# Mutating a minibinder against a 4'-phosphopantetheinyl transferase

The target was a 4'-phosphopantetheinyl transferase family protein from Pseudoramibacter alactolyticus.

Target sequence: MDKLMIYWAPAASLKGTVHSVIEELAARALRDQGVVPPVRFGRAAHGKPFLPDDPHRHFNGSHSGGIAVCAFWERPLGIDLQQVSAKPRAQAIARRLMHPNEVARLAASADAERLFFRLWAQKEAVMKATGDGFALPMSRFEVRQTGGGAQVVGVGLSGWTLAPVPGFPGFEAWVCVRGTVPVMAVRALPLR

Starting binder sequence: MKKKFTDDEFFKAIRKLMEFLQNNDDEEEAKEEFEKMKSLVTTEEQKDIYEFFKEMFEKGVFF

The two are predicted to dock like this:
């Protein structure tokens, strides 16, 4: 693979199959990539889906606001998509679940709802990339906002890199990858 | 009179449920656990947080 491939589709177009929304999107994306069906999905120790028949192909998915995304790369990754909406209790949620520096930043923000969904997407992307999910508490690491990006700060997390995914107005979309972030390509499914 | 969640009890219950759900794909059991928690929610803050996590579960994307 020479690009991190990101596929998206309306979630409604993925329902009514034998797969979950994310597994169905991933199966269709794999056909676009030339993988011959059927595709098997396994689950790792903390529930992260993987491809047991192609372990060097890593993937992760998310859906929010009627949109599903999935990303593919040759190294471990996570992707998270969050529709930005009114969240009147963002500060209360953050105070309980997020890093104290992030809570302080939210309290000082002129657009706390956008920043809340940004932090949530970034932190979920990290937790999904490591394969830990909620076994990695959000309060145990910090995401620091930088000019157009973000930095992960936490014990054992220095090898993980965050990048925004463009092309989703009204959403926060972020990937977290092991090592250097490659060139990304975003593709709608179906291809027509 | 049924016991209602303190904020600390509520967040412990939410975290435990999310860890359970990421390791278990029994959708009906998950719905039952959310319904139990809903009946114990005592504040508007807890309700908003409960609905946030329920929406995330219904999306099927803790991974």
């Amino acid at each position: 693979m020479d690009k991190l491939m990101i596929y998206w589709a309306p979630a409604a177009s993925l329902k009514g199959t034998v797969h979950s929304v994310i597994e169905e999107l991933a199966a269709r994306a794999l056909r676009d990539q030339g993988v011959v069906p059927p595709v098997r999905f396994g689950r790792a120790a903390h529930g992260k889906p993987f491809l047991p028949d192609d372990p060097h192909r890593h993937f992760n998915g998310s859906h929010s606001g009627g949109i599903a995304v999935c990303a593919f790369w040759e190294r471990p990754l996570g992707i998270d998509l969050q529709q930005v909406s009114a969240k009147p209790r963002a500060q209360a949620i953050a105070r309980r679940l997020m890093h104290p520096n992030e809570v302080a930043r939210l309290a000082a923000s002129a657009d706390a709802e956008r920043l809340f969904f940004r932090l949530w997407a970034q932190k979920e992307a990290v937790m999904k990339a490591t394969g830990d999910g909620f076994a990695l508490p959000m309060s145990r690491f910090e995401v620091r906002q930088t000019g157009g990006g973000a930095q992960v700060v936490g014990v054992g997390l220095s090898g993980w890199t965050l990048a925004p995914v463009p092309g989703f107005p009204g959403f926060e979309a972020w990937v977290c990858v092991r090592g250097t972030v490659p060139v990304m390509a975003v593709r709608a499914l179906p291809l027509r | 009179m049924k016991k209602k969640f303190t904020d600390d009890e509520f967040f412990k219950a939410i975290r435990k449920l999310m860890e359970f759900l990421q390791n278990n794909d029994d959708e009906e059991e998950a719905k039952e656990e959310f319904e139990k928690m809903k009946s114990l929610v005592t504040t508007e803050e807890q309700k908003d947080i409960y609905e946030f996590f329920k929406e995330m579960f219904e999306k099927g994307v803790f991974f």

All structures and effects on binding described here were predicted, not measured.

## E45K, F52Y and F62K

Together, E45K, F52Y and F62K were computed to be strongly unfavorable relative to the starting design. On binder helix 3, E45 had formed a salt bridge with target R95, and F52 had nestled among target K87, I93, F116 and W120. Binder F62, in the C-terminal tail, had rested on target F134. The mutant could not be placed reliably, so charge repulsion at position 45 and a poorly accommodated hydroxyl at 52 were only possible causes.

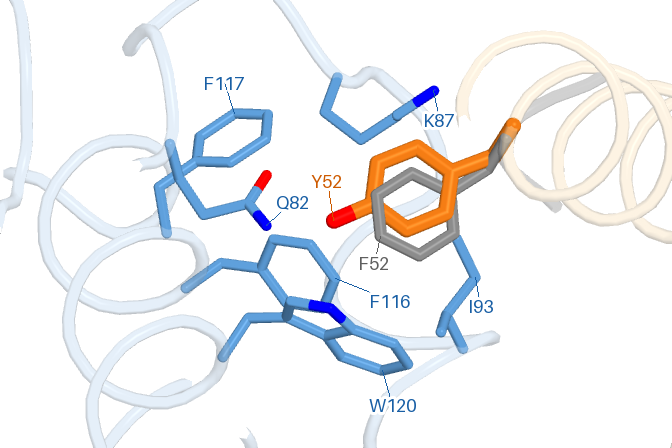
F52Y overlaid on the earlier pose near target K87, I93, F116 and W120, with the old side chain gray, the new one orange and target residues blue. Here and below, any dashes link polar atoms that lie close in one sampled model; the text follows the consensus of the predictions, so the two can differ.

## D48K, I49Y and F63E

The mutant carrying D48K, I49Y and F63E was expected to reduce affinity sharply. In helix 3, binder D48 had paired with target R89, and I49 had touched target I93. The binder's terminal F63 had filled a pocket between target residues H46 to P49 on one side and K128 and G131 to G133 on the other. No trustworthy pose emerged. Reversing a paired charge, enlarging a packed side chain or putting a carboxylate in place of a ring could each have contributed.

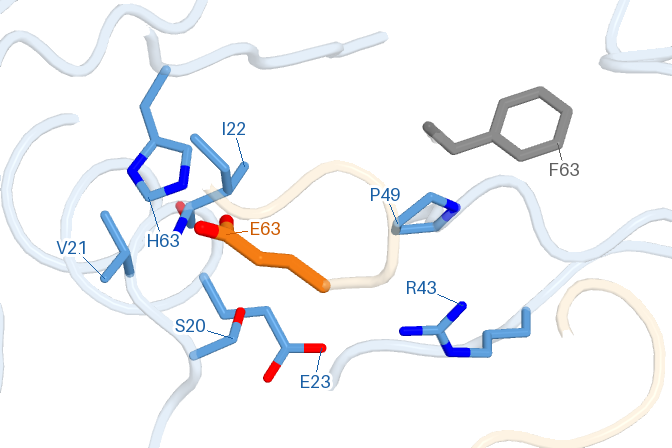
F63E superimposed on the earlier pose, with target residues including R43, P49 and H63.

## E45K, E58M and G60A

Combining E45K, E58M and G60A in helix 3 was computed to be unfavorable. Binder K45 lay against target R89 and lacked the salt bridge to R95. M58 made no stable contact, while A60 reached target F134. The binder shifted, bringing its F57 onto target F134 and taking its F62 off. A lysine among arginines seemed a poor match, although its effect was not isolated.

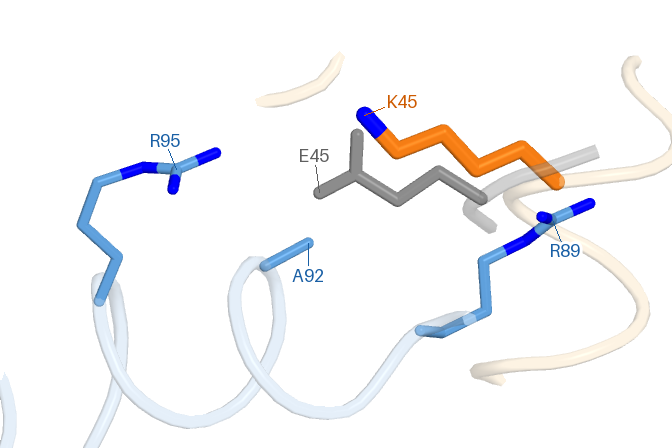
E45K beside target R89, A92 and R95.

## M56Q

M56Q, in helix 3, was computed to be roughly neutral, and the starting design was kept. Glutamine preserved methionine's packing against target W120 and added hydrogen bonds to target Q82 and W120. However, binder Q22 and F63 lost some packing. Those losses, or the cost of taking an amide out of water, may have offset the new bonds.

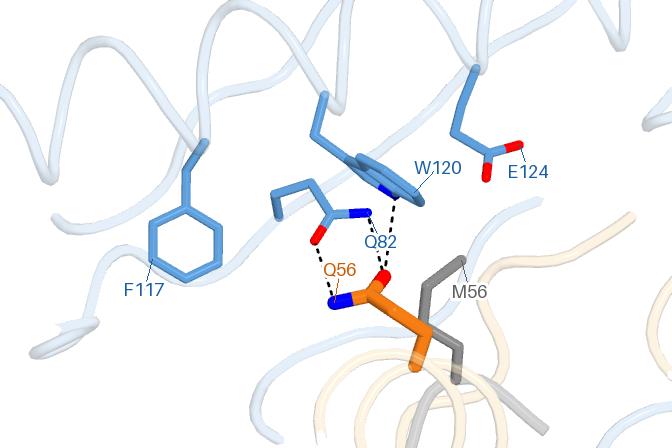
M56Q among target Q82, F117, W120 and E124.

## K59L

K59L was expected to reduce affinity. Near the end of helix 3, binder K59 had lain along target H63 and S64, with its backbone hydrogen-bonded to that histidine. Leucine could in principle make the same backbone bond, so its branched, nonpolar side chain may have been a poor fit for this polar edge. The pose was too uncertain to check.

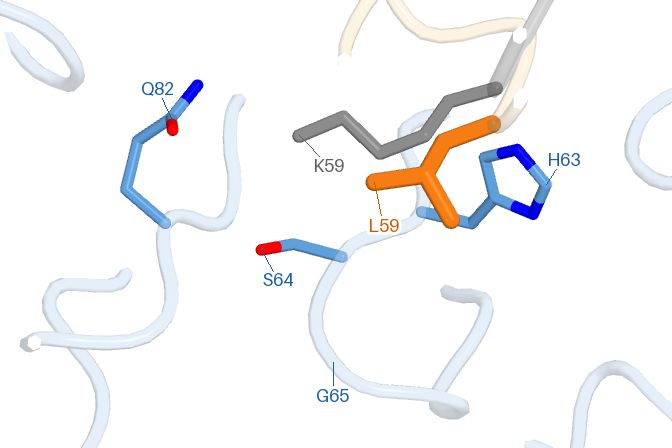
K59L placed on the earlier pose near target H63, S64, G65 and Q82.

## Q22V

The helix 1 mutation Q22V was computed to be unfavorable. Binder Q22 had hydrogen-bonded to the backbone of target D132 and F134 while packing against G133 and F134. Valine is shorter and has no side-chain amide, so losing those bonds was the likely cause, although the mutant gave no dependable pose.

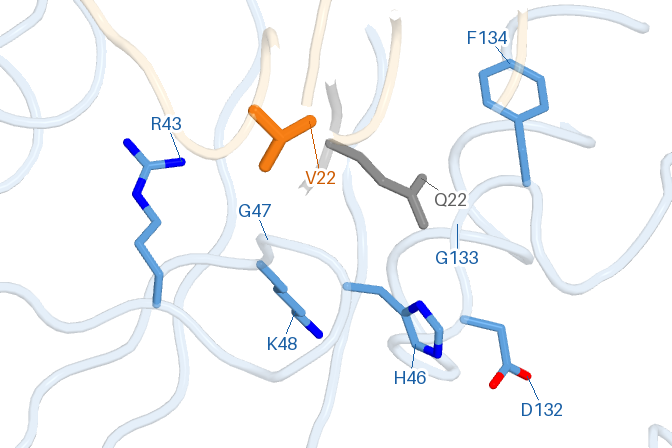
Q22V with target residues including H46, D132, G133 and F134.

## M18F

Also in helix 1, M18F was expected to reduce affinity. Both side chains contacted target F134, but in the mutant, binder F63 lost its packing against target G47, K48 and P49. The rigid ring found no new partner and may have disturbed the seating of the tail.

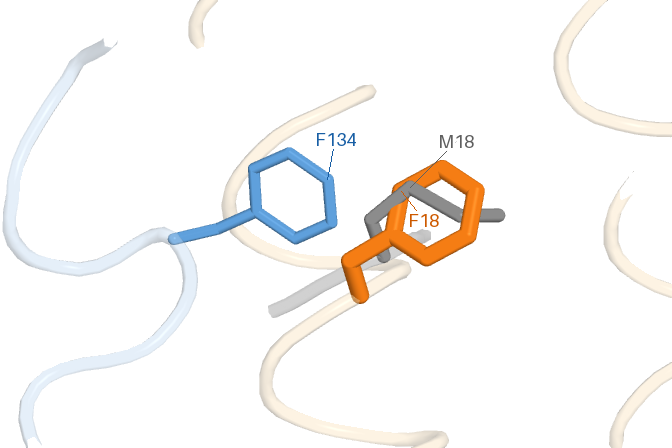
M18F next to target F134.

## F11K, Q22F and I49V

F11K, Q22F and I49V were jointly computed to be highly unfavorable. Binder F11, in helix 1, had leaned on target R96 and L97, and binder I49 on target I93. Without a convincing pose, the new contacts were unknown. Like valine, phenylalanine at 22 could not supply glutamine's hydrogen bonds, and K11 may also have been repelled by target R96.

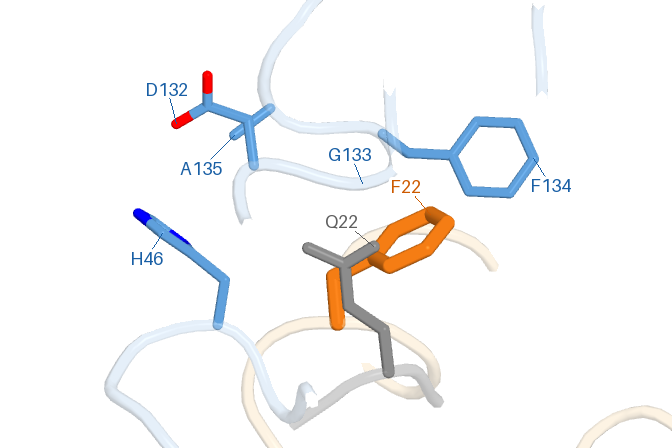
Q22F overlaid on the earlier pose beside target H46 and D132 to A135.

## D8T and F63H

The pair D8T and F63H was expected to reduce affinity. In helix 1, T8 lost the salt bridge that aspartate had made with target R96. The binder's new terminal histidine left the pocket and instead formed a backbone hydrogen bond to the target's own H63. The pose shifted, and binder Q22 lost its bond to target F134. A smaller, more polar ring may have held the pocket poorly, but the missing salt bridge could also have mattered.

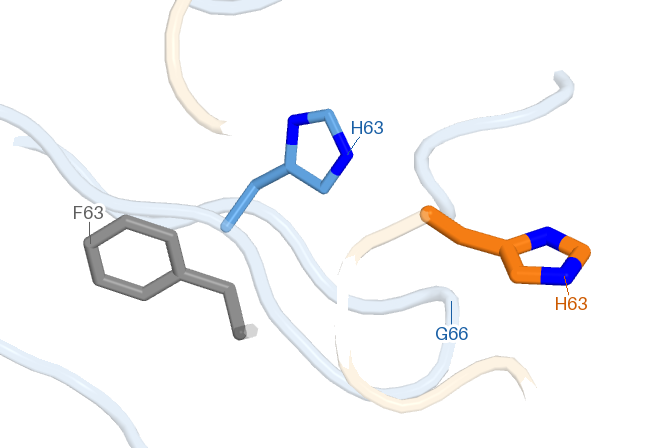
F63H near target H63 and G66, with the old binder laid onto the new pose.

## F63W

F63W was expected to enhance affinity, and this mutant became the best design so far. Tryptophan kept phenylalanine's pocket contacts and added a hydrogen bond to the backbone of target H46. The indole probably suited this glycine-lined site by offering both a broad face and an NH donor. Nearby, binder M56 gained packing against target F134, and binder F62 against target E124 and G133, although binder I49 lost touch with target I93.

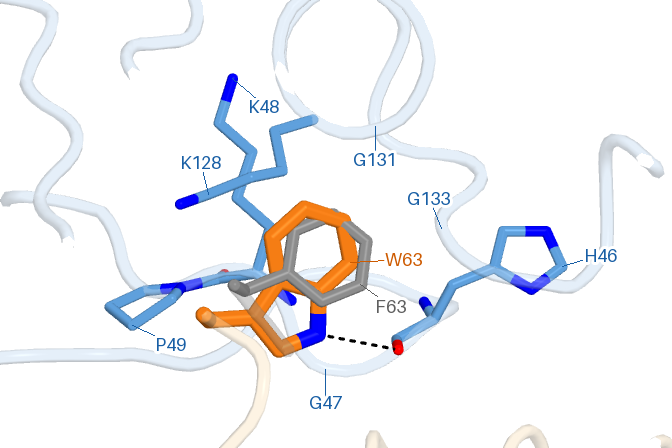
F63W among target H46 to P49, K128, G131 and G133.

## D48N, K59H and W63Y

On that new background, D48N, K59H and W63Y were computed to be unfavorable. Neutral N48 lost the salt bridge to target R89, whereas binder H59 kept its backbone bond to target H63 and added contacts there. Binder Y63 bonded to the backbone of target G133 but gave up target H46, K128, G131 and D132. The lost charge pair and the less complete filling of the pocket were both plausible causes.

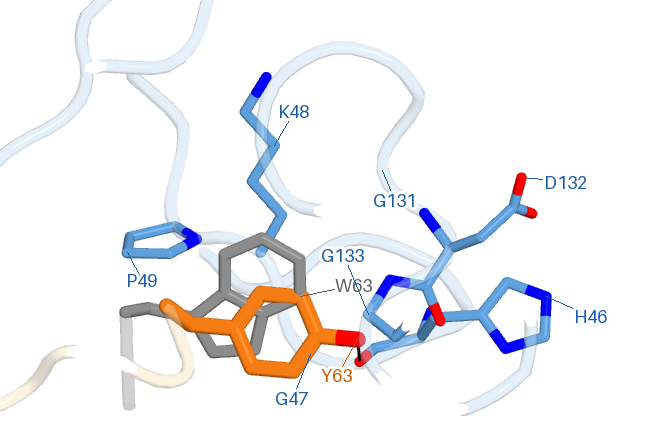
W63Y with target H46 to P49 and G131 to G133.

## E45D and F62L

E45D with F62L was expected to leave affinity about unchanged, and neither mutation was kept from this mutant. The shorter D45 switched its salt bridge from target R95 to R89. Binder F62 had contacted target E124, M127, K128, G133 and F134, whereas leucine only grazed F134. New packing of binder I49 against target I93 and L97 may have compensated.

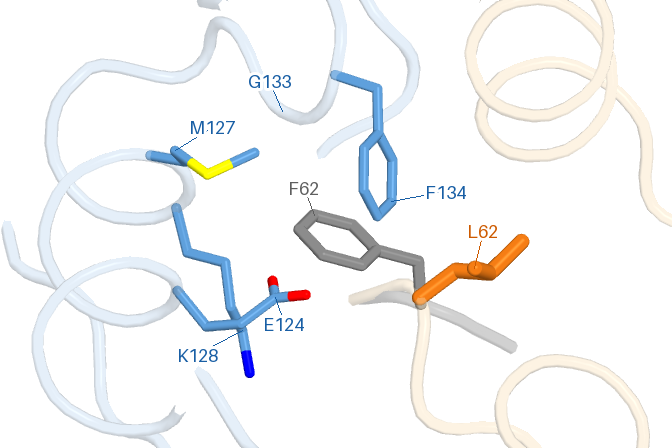
F62L near target E124, M127, K128, G133 and F134.

## Q22D, E44K and E45L

A large reduction in affinity was expected from Q22D, E44K and E45L. In the best design so far, binder Q22 bonded to the backbone of target H46, D132 and F134. Binder E44 only brushed target R89, and E45 paired with target R95. The mutant had no reliable pose, but aspartate lacks glutamine's reach and donor group, and the other mutations removed acids facing arginines. Either change could have been costly.

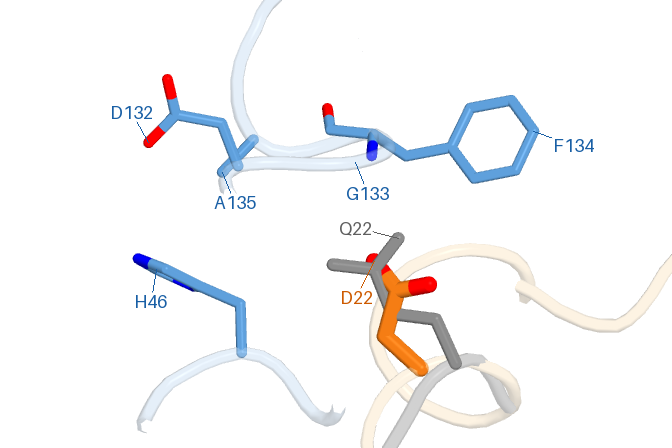
Q22D superimposed on the earlier pose near target H46 and D132 to A135.

## E19V, D25E and V61G

E19V, D25E and V61G were computed to be favorable and were all carried forward with W63. In helix 1, V19 touched target A135 as well as F134, which glutamate had already contacted. The longer E25, in the following binder loop, formed a salt bridge with target R43, which aspartate had scarcely reached. Binder position 61 made no lasting contact before or after, while I49 gained packing against target I93 and L97. Better nonpolar contact or the new charge pair could have explained the gain.

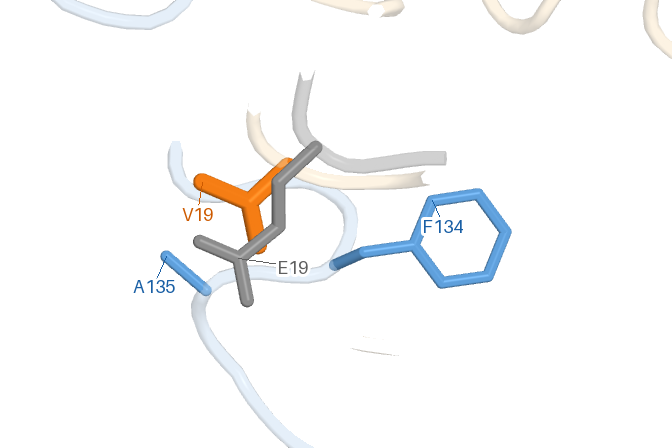
E19V beside target F134 and A135.

## E25D, I49V and G60K

Adding E25D, I49V and G60K was expected to enhance affinity, making this the best design so far. Returning to D25 gave up the salt bridge with target R43, and V49 kept contact with target R96 and L97 but not I93. Binder D7 and E45 also lost salt bridges to target R96. However, where G60 had hardly touched the target, lysine lay against target H63 and paired with D80. That new interaction seemed the likeliest benefit, though G60K was not tested alone.

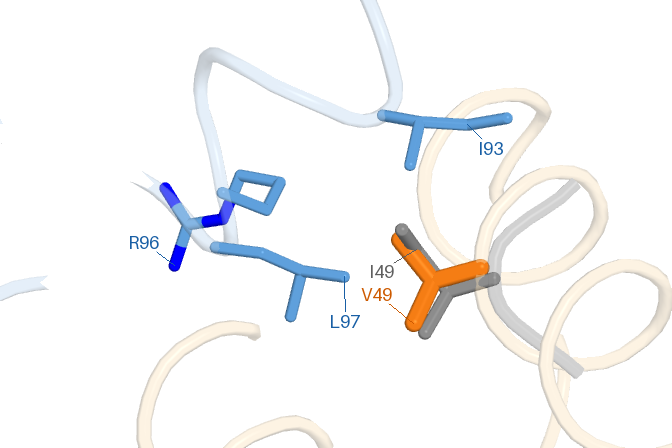
I49V with target I93, R96 and L97.

## F11D

F11D was computed to be about neutral and was not retained. Aspartate replaced the ring's packing against target R96 with a salt bridge, and the binder shifted. Its I14 reached target L97, its M18 moved from target F134 to W120, and its Q22 traded a hydrogen bond to target D132 for one to E124. The gains and losses apparently balanced.

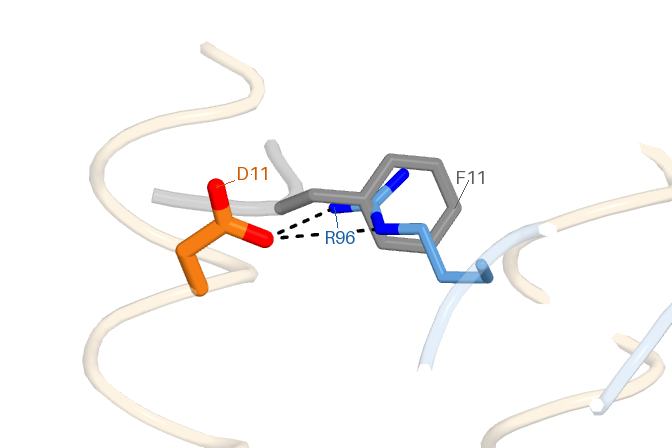
F11D next to target R96.

## K31D and F62L

The mutant with K31D and F62L was computed to be favorable, and both mutations were kept. Position 31, in helix 2, had no stable target contact with either side chain, and L62 again gave up most of phenylalanine's packing. Elsewhere, binder R15 gained a hydrogen bond to the backbone of target F134, while binder V19 and D25 gained contact with target A135 and H19, respectively. Contacts at the mutated positions did not explain the improvement, and F62L had been neutral alongside E45D in an earlier background.

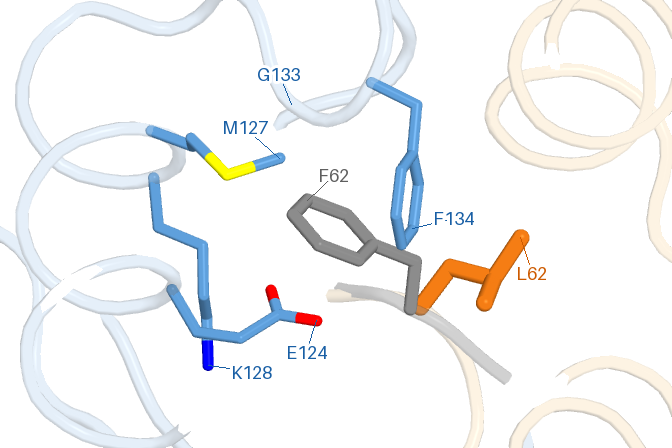
F62L with target E124, M127, K128, G133 and F134.

## The design with E19V, K31D, I49V, G60K, V61G, F62L and F63W

That last mutant was the best overall. Its interface was modelled with confidence, and its mutations together were expected to enhance affinity greatly over the starting design.

Final binder sequence: MKKKFTDDEFFKAIRKLMVFLQNNDDEEEADEEFEKMKSLVTTEEQKDVYEFFKEMFEKKGLW

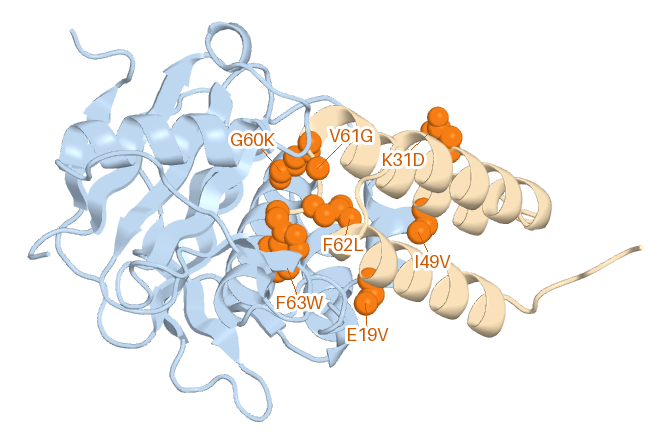
The final complex, with the target pale blue, the binder pale orange and side chains that differ from the start as orange spheres.

## What the predictions favored

The clearest preference was for tryptophan at binder position 63, filling the pocket between the target's H46 and G133 loops and hydrogen-bonding to its backbone. On helix 1, the predictions favored glutamine at 22 for bonds to the target backbone and methionine over phenylalanine at 18. Binder R15 and V19 completed the contacts around target F134.

On helix 3, the best design placed hydrophobic V49, F52, F53 and M56 against the target surface formed by I93, L97, F116, W120 and F134, though glutamine was tolerated at 56. Complementary charges flanked this patch, with binder acids at 45 and 48 facing target R95 and R89, and binder K60 reaching target D80. Binder position 11 accepted phenylalanine or aspartate, and 62 did not need a ring.

The predictions argued against valine at 22 and leucine at 59. Every mutant that removed the amide at 22, removed the negative charge at 45 or 48, or put a smaller or charged residue at 63 also fared worse, although most of that evidence came from combined mutations.